# Substitutions in a nanobody against a Curtobacterium acetyltransferase

The target was an acetyltransferase (GNAT) domain-containing protein from an unclassified Curtobacterium.

Target sequence: MDLAEPTDRTLFVEFLTTNRFPFHVSASPTRGAIEKRIDDGAFASPEHAVFRVDVDGALTGIVVLDDLDDDAPMIDIRLAEPSRGNGIGTVLVGALADHVFAAFPDITRIEAQTRDDNVAMRKALARNSWVQEAHYRRTWPVDGGAPRDSVAYGILREDHLSGTTTPFLTDVPRRA

Starting nanobody, numbered sequentially along the chain: EVQLVESGGGLVQAGGSLRLSCVASGIPVEIALLAWYRQPPGNERDWVATILLRHTDYADSVKGRFTVSRDNAKNTLYLQMNSLEPEDTATYYCWDIVRKIWGQGTLVTVSS

A model of the two together, with the target as the first chain:
């Protein structure tokens, strides 16, 4: 998507305003808030990319990539409400990683963060070989409540391609 | 016009196997986001499995026993059910998630 193009901008704004995102900072974003973010360059190339997720010709989701000038971009996935809670997240996360690694051959990993209580997204990521790399306490603002925790996940290109999980060292080495 | 037609249901003994088919028209199953659901007698429909491209996901209750696949030349989605248990007794539906179109269902009865 190119959000400078009026048709793409309208589609993007309509998707975000006609769906609810209960685990995002703004669960029901307003048109004005979204348009201000667009105008402030929050989605501007080349550092950002916006994808529509079209399944069989129907708009099913929107994906935003941040930090594309890095070898480890951050991903924000938003699905239409009817497409949640039934294995859809798992298959979409897998297909999305296929696309991102193919479209950006220089990146080596993808990062995602989600609220700690977003169990469906955490399962979708784990089932696609993403690894939880961090747990951040009270980092996720919520409307009308105390901040929630967030968790960060990563997927390595080679692990995605092979379906494996490259382990990392979790213990501090002991001196002899 | 999108239509989904399930078949292959029947009576089977516990521990047995059955393969369900869902023949699609009006959509190519190769690129469609499709699911299997089941409705046990007197209960709501439960999610069973979802497929998109090479990716699949399964409900925990069927994982390891059921497998989704498709034949793009026949435009058909399959559900292979192994190690069947009486609690698998249900009407099975295929579902086009994006278009919100159900098939008519096929009944599977698992006897003890």
């Amino acid at each position: 998507m190119d959000l400078a193009e009026p048709t793409d901008r309208t589609l993007f704004v309509e998707f975000l305003t006609t769906n609810r995102f209960p685990f995002h900072v703004s669960a029901s974003p307003t048109r004005g808030a979204i348009e201000k973010r667009i105008d402030d360059g929050a989605f501007a190339s080349p550092e950002h990319a916006v994808f529509r997720v079209d399944v069989d010709g129907a708009l099913t989701g929107i994906v935003v990539l941040d930090d594309l000038d890095d070898d480890a971009p951050m991903i924000d996935i938003r699905l239409a409400e009817p497409s949640r809670g039934n294995g859809i997240g798992t298959v979409l996360v897998g297909a999305l990683a296929d696309h991102v690694f193919a479209a950006f051959p220089d990146i080596t990993r993808i990062e995602a963060q989600t609220r700690d209580d977003n169990v469906a997204m955490r399962k979708a990521l784990a089932r696609n070989s993403w690894v939880q790399e961090a747990h951040y306490r009270r980092t996720w603002p919520v409307d009308g409540g105390a901040p929630r925790d967030s968790v960060a996940y990563g997927i390595l290109r080679e692990d995605h391609l092979s379906g494996t999980t490259t382990p990392f060292l979790t213990d501090v080495p002991r001196r002899a | 016009e999108v239509q989904l037609v399930e078949s292959g249901g029947g009576l089977v003994q516990a521990g047995g196997s059955l393969r369900l088919s869902c023949v699609a028209s009006g959509i190519p199953v190769e690129i469609a986001l499709l699911a299997w659901y089941r409705q046990p007698p007197g209960n709501e429909r439960d999610w069973v499995a979802t497929i998109l491209l090479r990716h699949t996901d399964y409900a925990d209750s069927v994982k390891g026993r059921f497998t989704v696949s498709r034949d793009n030349a026949k435009n058909t989605l399959y559900l292979q059910m192994n190690s069947l248990e009486p609690e698998d007794t249900a009407t099975y539906y295929c579902w086009d998630i994006v278009r919100k179109i159900w098939g008519q269902g096929t009944l599977v009865t698992v006897s003890s």

Nothing was measured in a laboratory, so every structure and outcome here is a computed prediction.

## Round 1: Leu50 and Val97

With leucine in place of Thr50 and valine in place of Ile97, predicted binding trailed that of the starting design, which remained the incumbent. In the binder's CDR2, Thr50 had hydrogen-bonded to the backbone of target Asn86. Leucine reached target Ile88 but, lacking a hydroxyl, gave up that bond, a plausible source of the decline. In CDR3, Val97 met target Ile88 just as isoleucine had.

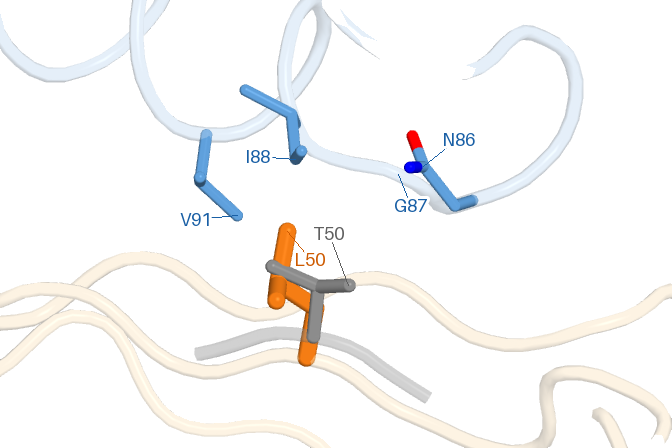
Leucine (orange) in place of Thr50 (gray), with target Asn86, Gly87, Ile88 and Val91 (blue). Dashes in these pictures mark polar contacts in a single prediction; the text follows the consensus of the predictions, so the two can differ.

## Round 2: Lys31 and Thr97

Lysine in place of Ile31 and threonine in place of Ile97 raised predicted binding, and this variant became the incumbent. Position 31, in CDR1, only grazed target Val55 and Asp56 before and after, and position 97 stayed against target Ile88. Lysine's positive charge may have suited the nearby aspartate, but the unchanged contacts did not explain the gain.

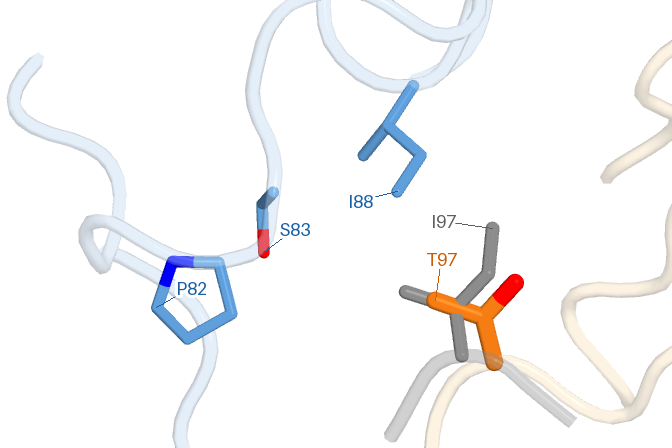
Threonine in place of Ile97, with target Pro82, Ser83 and Ile88.

## Round 3: Phe52 and Lys57

Given phenylalanine in place of Leu52 and lysine in place of Asp57, the binder was expected to bind far less strongly, and the incumbent stayed. Both positions lie in CDR2. Phenylalanine extended leucine's contacts with target Val91 and Leu92 to Val55 and Ala95. Asp57, however, had made a hydrogen bond to target Thr90 and a salt bridge to target Arg127. Lysine lost both and put positive charge beside that arginine, probably the more damaging change.

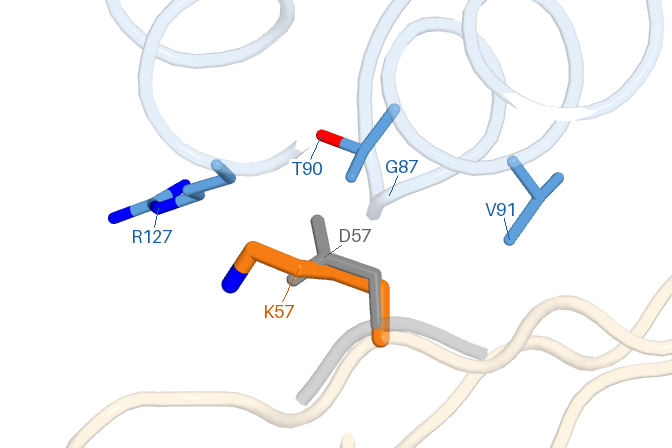
Lysine in place of Asp57, with target Gly87, Thr90, Val91 and Arg127.

## Round 4: Ser33 and Gly57

Predicted binding with serine in place of Leu33 and glycine in place of Asp57 fell far behind the incumbent's, and the pair was discarded. The variant could not be placed reliably on the target. In the incumbent, Leu33 of CDR1 lay against target Val55 and Ile88, so the substitutions presumably removed hydrophobic contact and Asp57's polar bonds at once.

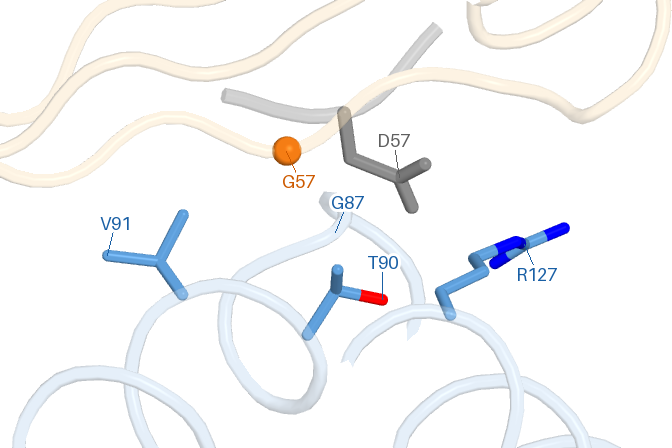
Glycine in place of Asp57, with target Gly87, Thr90, Val91 and Arg127.

## Round 5: Leu32 and Asn52

Leucine in place of Ala32 and asparagine in place of Leu52 sharply lowered predicted binding, leaving the incumbent unchanged. No dependable binding arrangement emerged. Asparagine's polar amide may have been a poor partner for target Val91 and Leu92, while leucine added bulk in CDR1 where alanine had only brushed target Asp56.

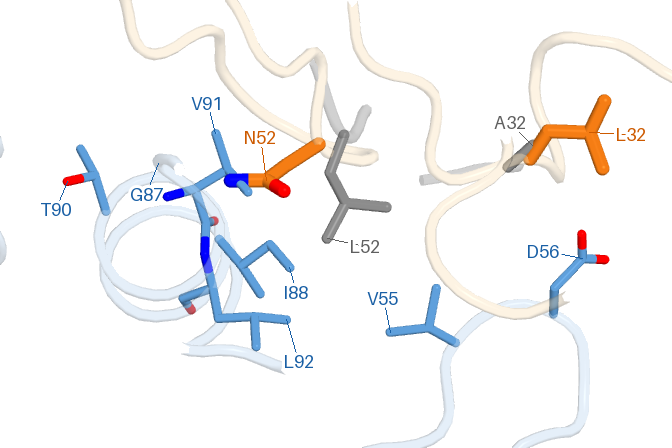
Asparagine in place of Leu52 and leucine in place of Ala32, laid onto the earlier design's pose near target Val55, Asp56, Val91 and Leu92.

## Round 6: Lys54 and Tyr57

With lysine in place of Arg54 and tyrosine in place of Asp57, the binder was expected to hold the target much less strongly, so neither was kept. Lys54, in CDR2, preserved the salt bridge to target Asp98. Tyrosine hydrogen-bonded to target Arg127 but lost the salt bridge and the bond to target Thr90. The binder's framework Asp60 also lost its bridge to that arginine. A neutral hydrogen bond apparently could not replace this charge pairing.

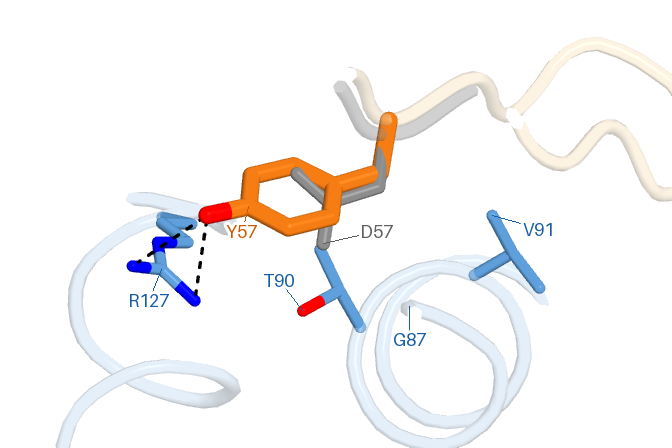
Tyrosine in place of Asp57, with target Gly87, Thr90, Val91 and Arg127.

## Round 7: Val32 and Pro99

Modelled binding with valine in place of Ala32 and proline in place of Arg99 fell short of the incumbent's, and both were dropped. Valine made fuller contact with target Asp56, and binder Arg54 gained a hydrogen bond to target His160. Proline, though, had no lasting contact, whereas Arg99 in CDR3 had formed a salt bridge with target Asp56. That aspartate had traded a charged partner for a nonpolar one, which may explain the loss.

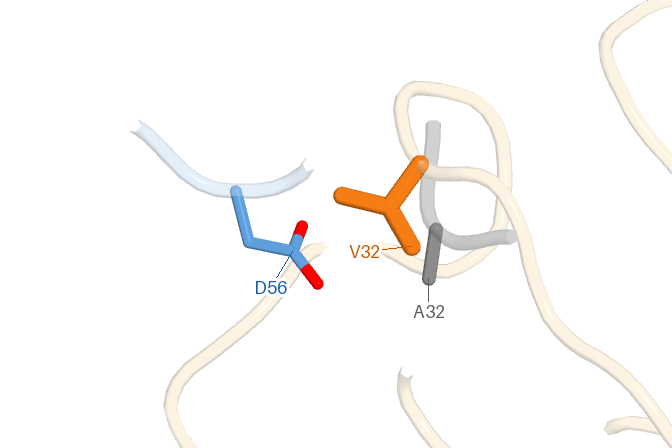
Valine in place of Ala32, with target Asp56.

## Round 8: Trp52 and Lys58

Tryptophan in place of Leu52 and lysine in place of Tyr58 increased predicted binding, making this the new incumbent. The broad indole ring kept leucine's contacts with target Val91 and Leu92 and added Val55 and Ala95, spanning a hydrophobic patch between helix and strand. Lys58, in CDR2, merely skimmed target Arg127 where tyrosine had made no consistent contact, and binder Lys63 no longer sat close to that like charge. The ring was the likelier contributor, although it was not tried alone.

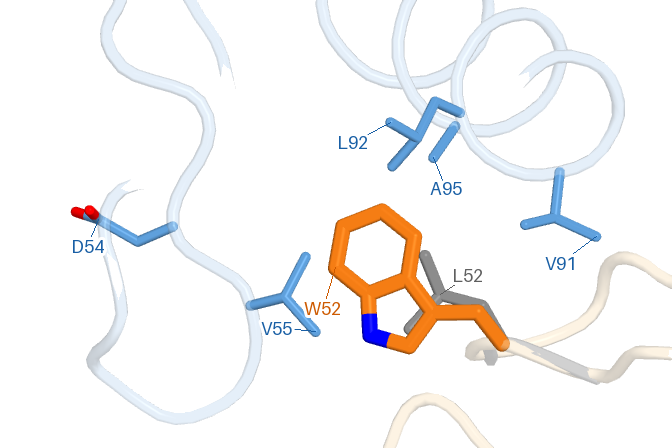
Tryptophan in place of Leu52, with target Asp54, Val55, Val91, Leu92 and Ala95.

## Round 9: Ile33 and Glu54

Carrying isoleucine in place of Leu33 and glutamate in place of Arg54, the binder was expected to bind less strongly, and the incumbent stood. Isoleucine kept the contacts with target Val55 and Ile88. Glutamate reversed the charge that had paired with target Asp98 and found no stable partner. Losing that salt bridge probably mattered most, even though binder Asp96 no longer sat near the like charge of target Asp56.

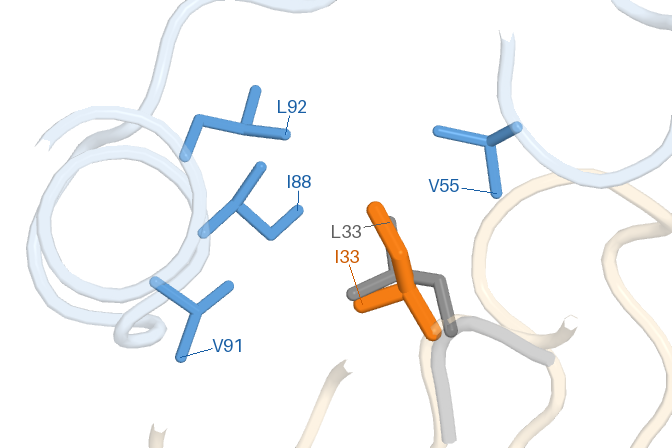
Isoleucine in place of Leu33, with target Val55, Ile88, Val91 and Leu92.

## Round 10: Tyr97 and Lys99

Predicted binding with tyrosine in place of Thr97 and lysine in place of Arg99 resembled that of the incumbent, which was retained. Tyrosine stayed against target Ile88 and added a hydrogen bond to the backbone of target Asn86. Lysine kept only a glancing contact with target Asp56 instead of a salt bridge. The effects may have cancelled, or both may have been small.

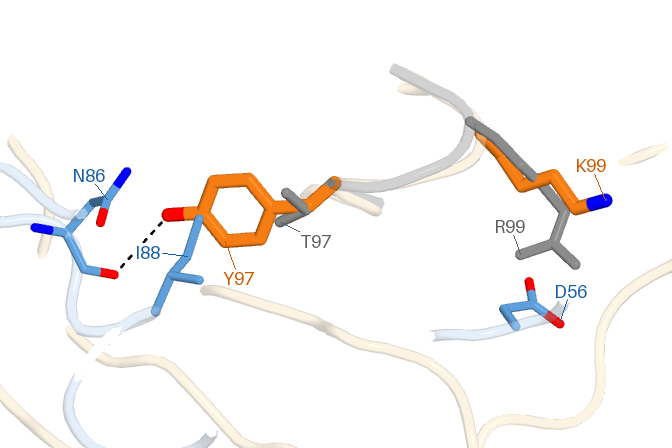
Tyrosine in place of Thr97 and lysine in place of Arg99, with target Asp56, Asn86 and Ile88.

## Round 11: Ser50 and Lys99

Serine in place of Thr50 and lysine in place of Arg99 kept predicted binding about steady, and neither was adopted. Serine touched only target Gly87, losing Val91 and the bond to Asn86, while binder Leu33 shifted from target Val55 to Val91. Lysine again made no salt bridge. Neither polar bond therefore seemed essential. This revised the reading of rounds 1 and 7: leucine's bulk at 50, and proline's rigidity, the lost charge at 99 or valine at 32, may have mattered more.

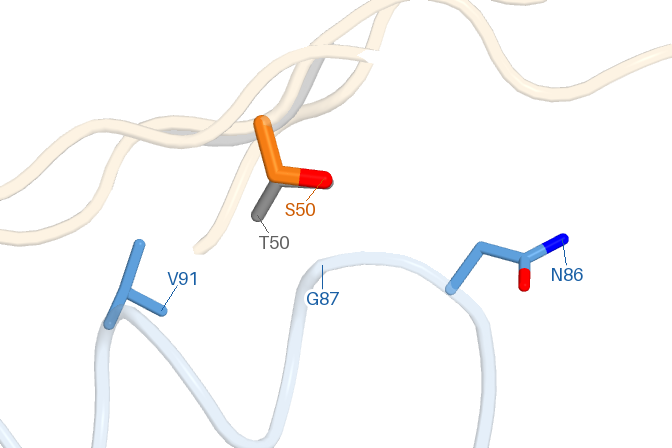
Serine in place of Thr50, with target Asn86, Gly87 and Val91.

## Round 12: His52 and Leu55

With histidine in place of Trp52 and leucine in place of His55, the binder was expected to bind far more weakly, so the incumbent held. The smaller ring at 52 lost target Leu92 and Ala95. Leu55, in CDR2, still lay along the target helix but could not make histidine's hydrogen bonds to Asp98 and the backbone of Gly94 and Ala95. Either loss could have contributed.

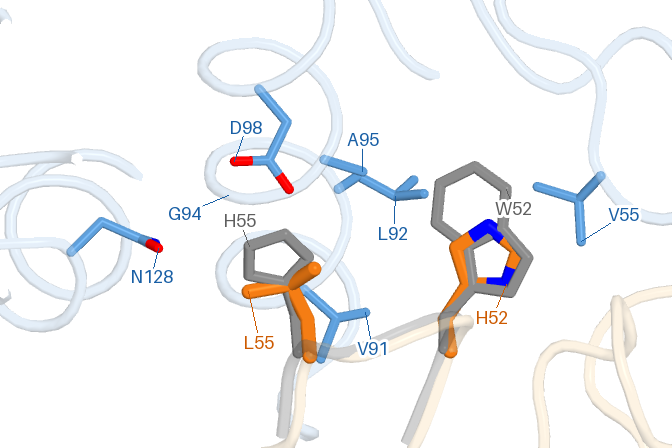
Leucine in place of His55 and histidine in place of Trp52, with target Val55, Val91, Leu92, Gly94, Ala95 and Asp98.

## Round 13: Phe33 and Ser57

Computed binding with phenylalanine in place of Leu33 and serine in place of Asp57 lagged far behind the incumbent's, and the variant was set aside. Serine lost the hydrogen bond to target Thr90 and all contact with target Arg127. Phenylalanine added target Val91 and Leu92 to leucine's contacts. Binder Trp52 already covered those residues, so the extra ring may have crowded the site.

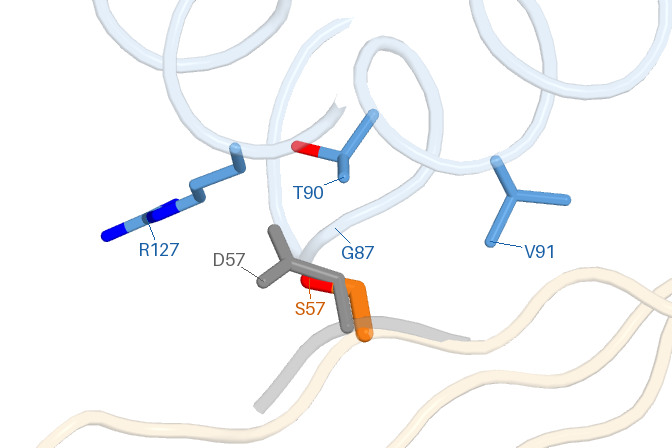
Serine in place of Asp57, with target Gly87, Thr90, Val91 and Arg127.

## Round 14: Asp28 and Ile98

Aspartate in place of Pro28 and isoleucine in place of Val98 raised predicted binding, and both entered the incumbent. Position 28, in CDR1, had no persistent target contact in either form. In CDR3, isoleucine's extra carbon reached target Ala58 while keeping Val55. This better coverage of a nonpolar strand surface was the visible explanation, though an indirect effect of aspartate remained possible.

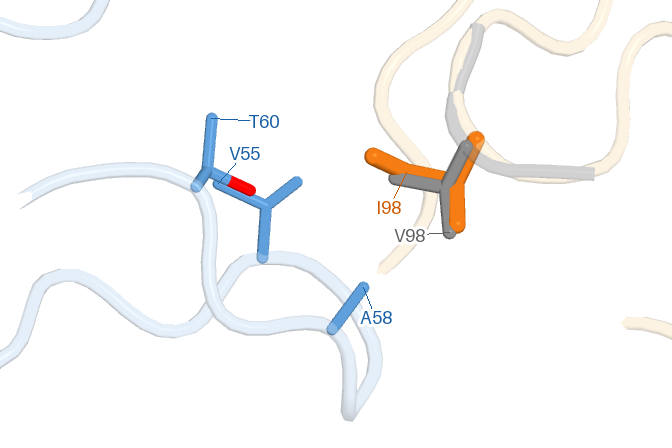
Isoleucine in place of Val98, with target Val55, Ala58 and Thr60.

## Round 15: Phe33 and Val98

Given phenylalanine in place of Leu33 and valine in place of Ile98, the binder was expected to bind much less strongly, and the incumbent was kept. Valine gave up target Ala58, and phenylalanine again reached target Val91 and Leu92. Since earlier incumbents had carried valine and Asp57 was intact this time, suspicion fell on the ring at 33. Touching more residues did not necessarily mean fitting better.

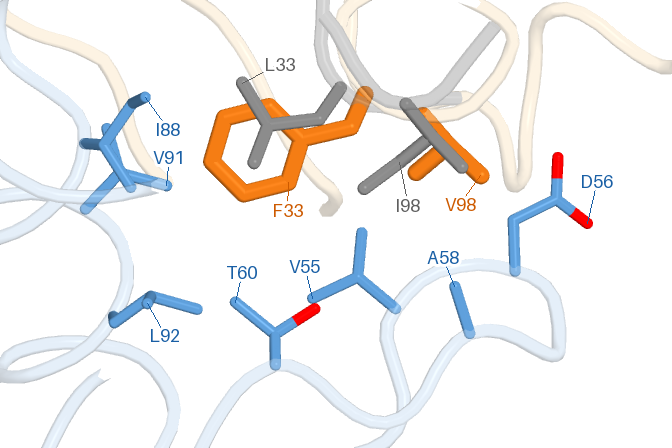
Phenylalanine in place of Leu33 and valine in place of Ile98, with target Val55, Ala58, Ile88, Val91 and Leu92.

## Round 16: Arg52 and Leu57

Predicted binding with arginine in place of Trp52 and leucine in place of Asp57 dropped far below the incumbent's, and neither was carried forward. The complex had no trustworthy geometry. Judging from the incumbent, arginine would bring charge to the target's hydrophobic patch, while leucine would leave target Thr90 and Arg127 without their shared polar partner.

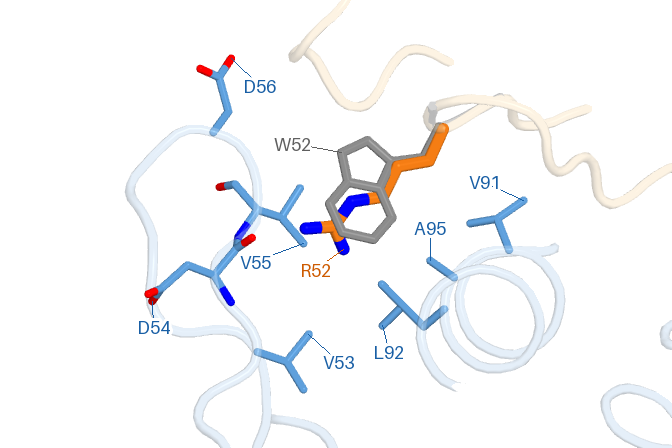
Arginine in place of Trp52, laid onto the earlier design's pose near target Val55, Val91, Leu92 and Ala95.

## Round 17: Thr31 and Leu52

Threonine in place of Lys31 and leucine in place of Trp52 lowered predicted binding, so the incumbent remained. Position 31 stayed at the fringe near target Asp56, and binder Arg54 gained a hydrogen bond to target His160. Leucine touched target Val55, Val91 and Leu92 but missed Ala95. This fitted a preference for tryptophan's larger surface, although removing lysine's charge may also have counted.

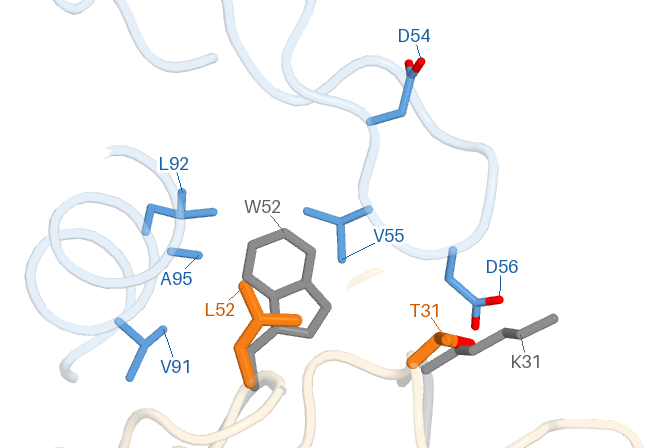
Leucine in place of Trp52 and threonine in place of Lys31, with target Val55, Asp56, Val91, Leu92 and Ala95.

## Round 18: Tyr33 and Asn53

With tyrosine in place of Leu33 and asparagine in place of Leu53, the binder was expected to bind far less strongly, and the pair was rejected. Its position on the target was uncertain. Leu53, in CDR2, had only brushed target Ala95, so a bulky, hydroxyl-bearing ring against target Val55 and Ile88 seemed the likelier cause.

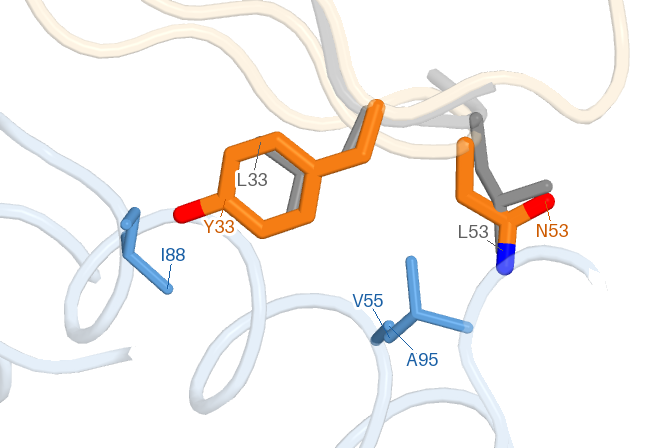
Tyrosine in place of Leu33 and asparagine in place of Leu53, laid onto the earlier design's pose near target Val55, Ile88 and Ala95.

## The final design

The best design came from round 14 and differed from the start by Asp28, Lys31, Trp52, Lys58, Thr97 and Ile98. Its interface was modelled with confidence, and its predicted binding far surpassed the starting nanobody's.

Final sequence: EVQLVESGGGLVQAGGSLRLSCVASGIDVEKALLAWYRQPPGNERDWVATIWLRHTDKADSVKGRFTVSRDNAKNTLYLQMNSLEPEDTATYYCWDTIRKIWGQGTLVTVSS

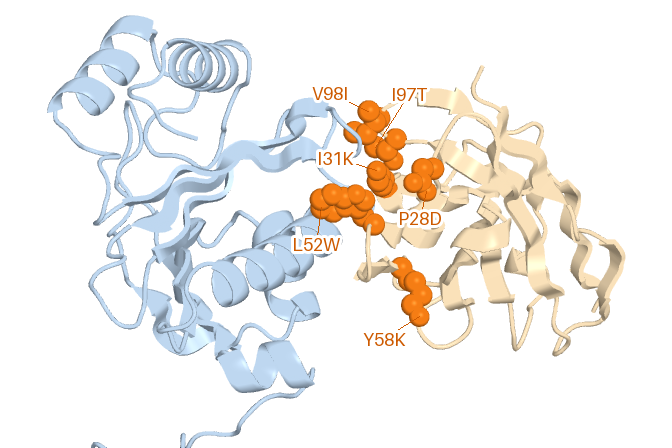
The final complex, with the target pale blue, the binder pale orange and side chains that differ from the start as orange spheres.

## What this target wants from a binder

The predictions favored well-fitted hydrophobic side chains over target Val55, Ala58, Ile88, Val91, Leu92 and Ala95: tryptophan at binder position 52, leucine at 33 and isoleucine at 98. Around that patch, they favored binder Asp57 against target Thr90 and Arg127, with binder His55 and a positive charge at 54 facing target Asp98. The binder's framework Tyr37 and Trp47, hydrogen-bonded to target Asn86, and Asp60, paired with target Arg127, also supported the interface but were never varied.

Binder position 97 appeared tolerant, 50 accepted threonine or serine, and 99 accepted arginine or lysine. The predictions argued against any replacement of Asp57, aromatic rings or serine at 33, smaller or charged side chains at 52, and a negative charge at 54. Because substitutions always came in pairs, each of these preferences is an inference.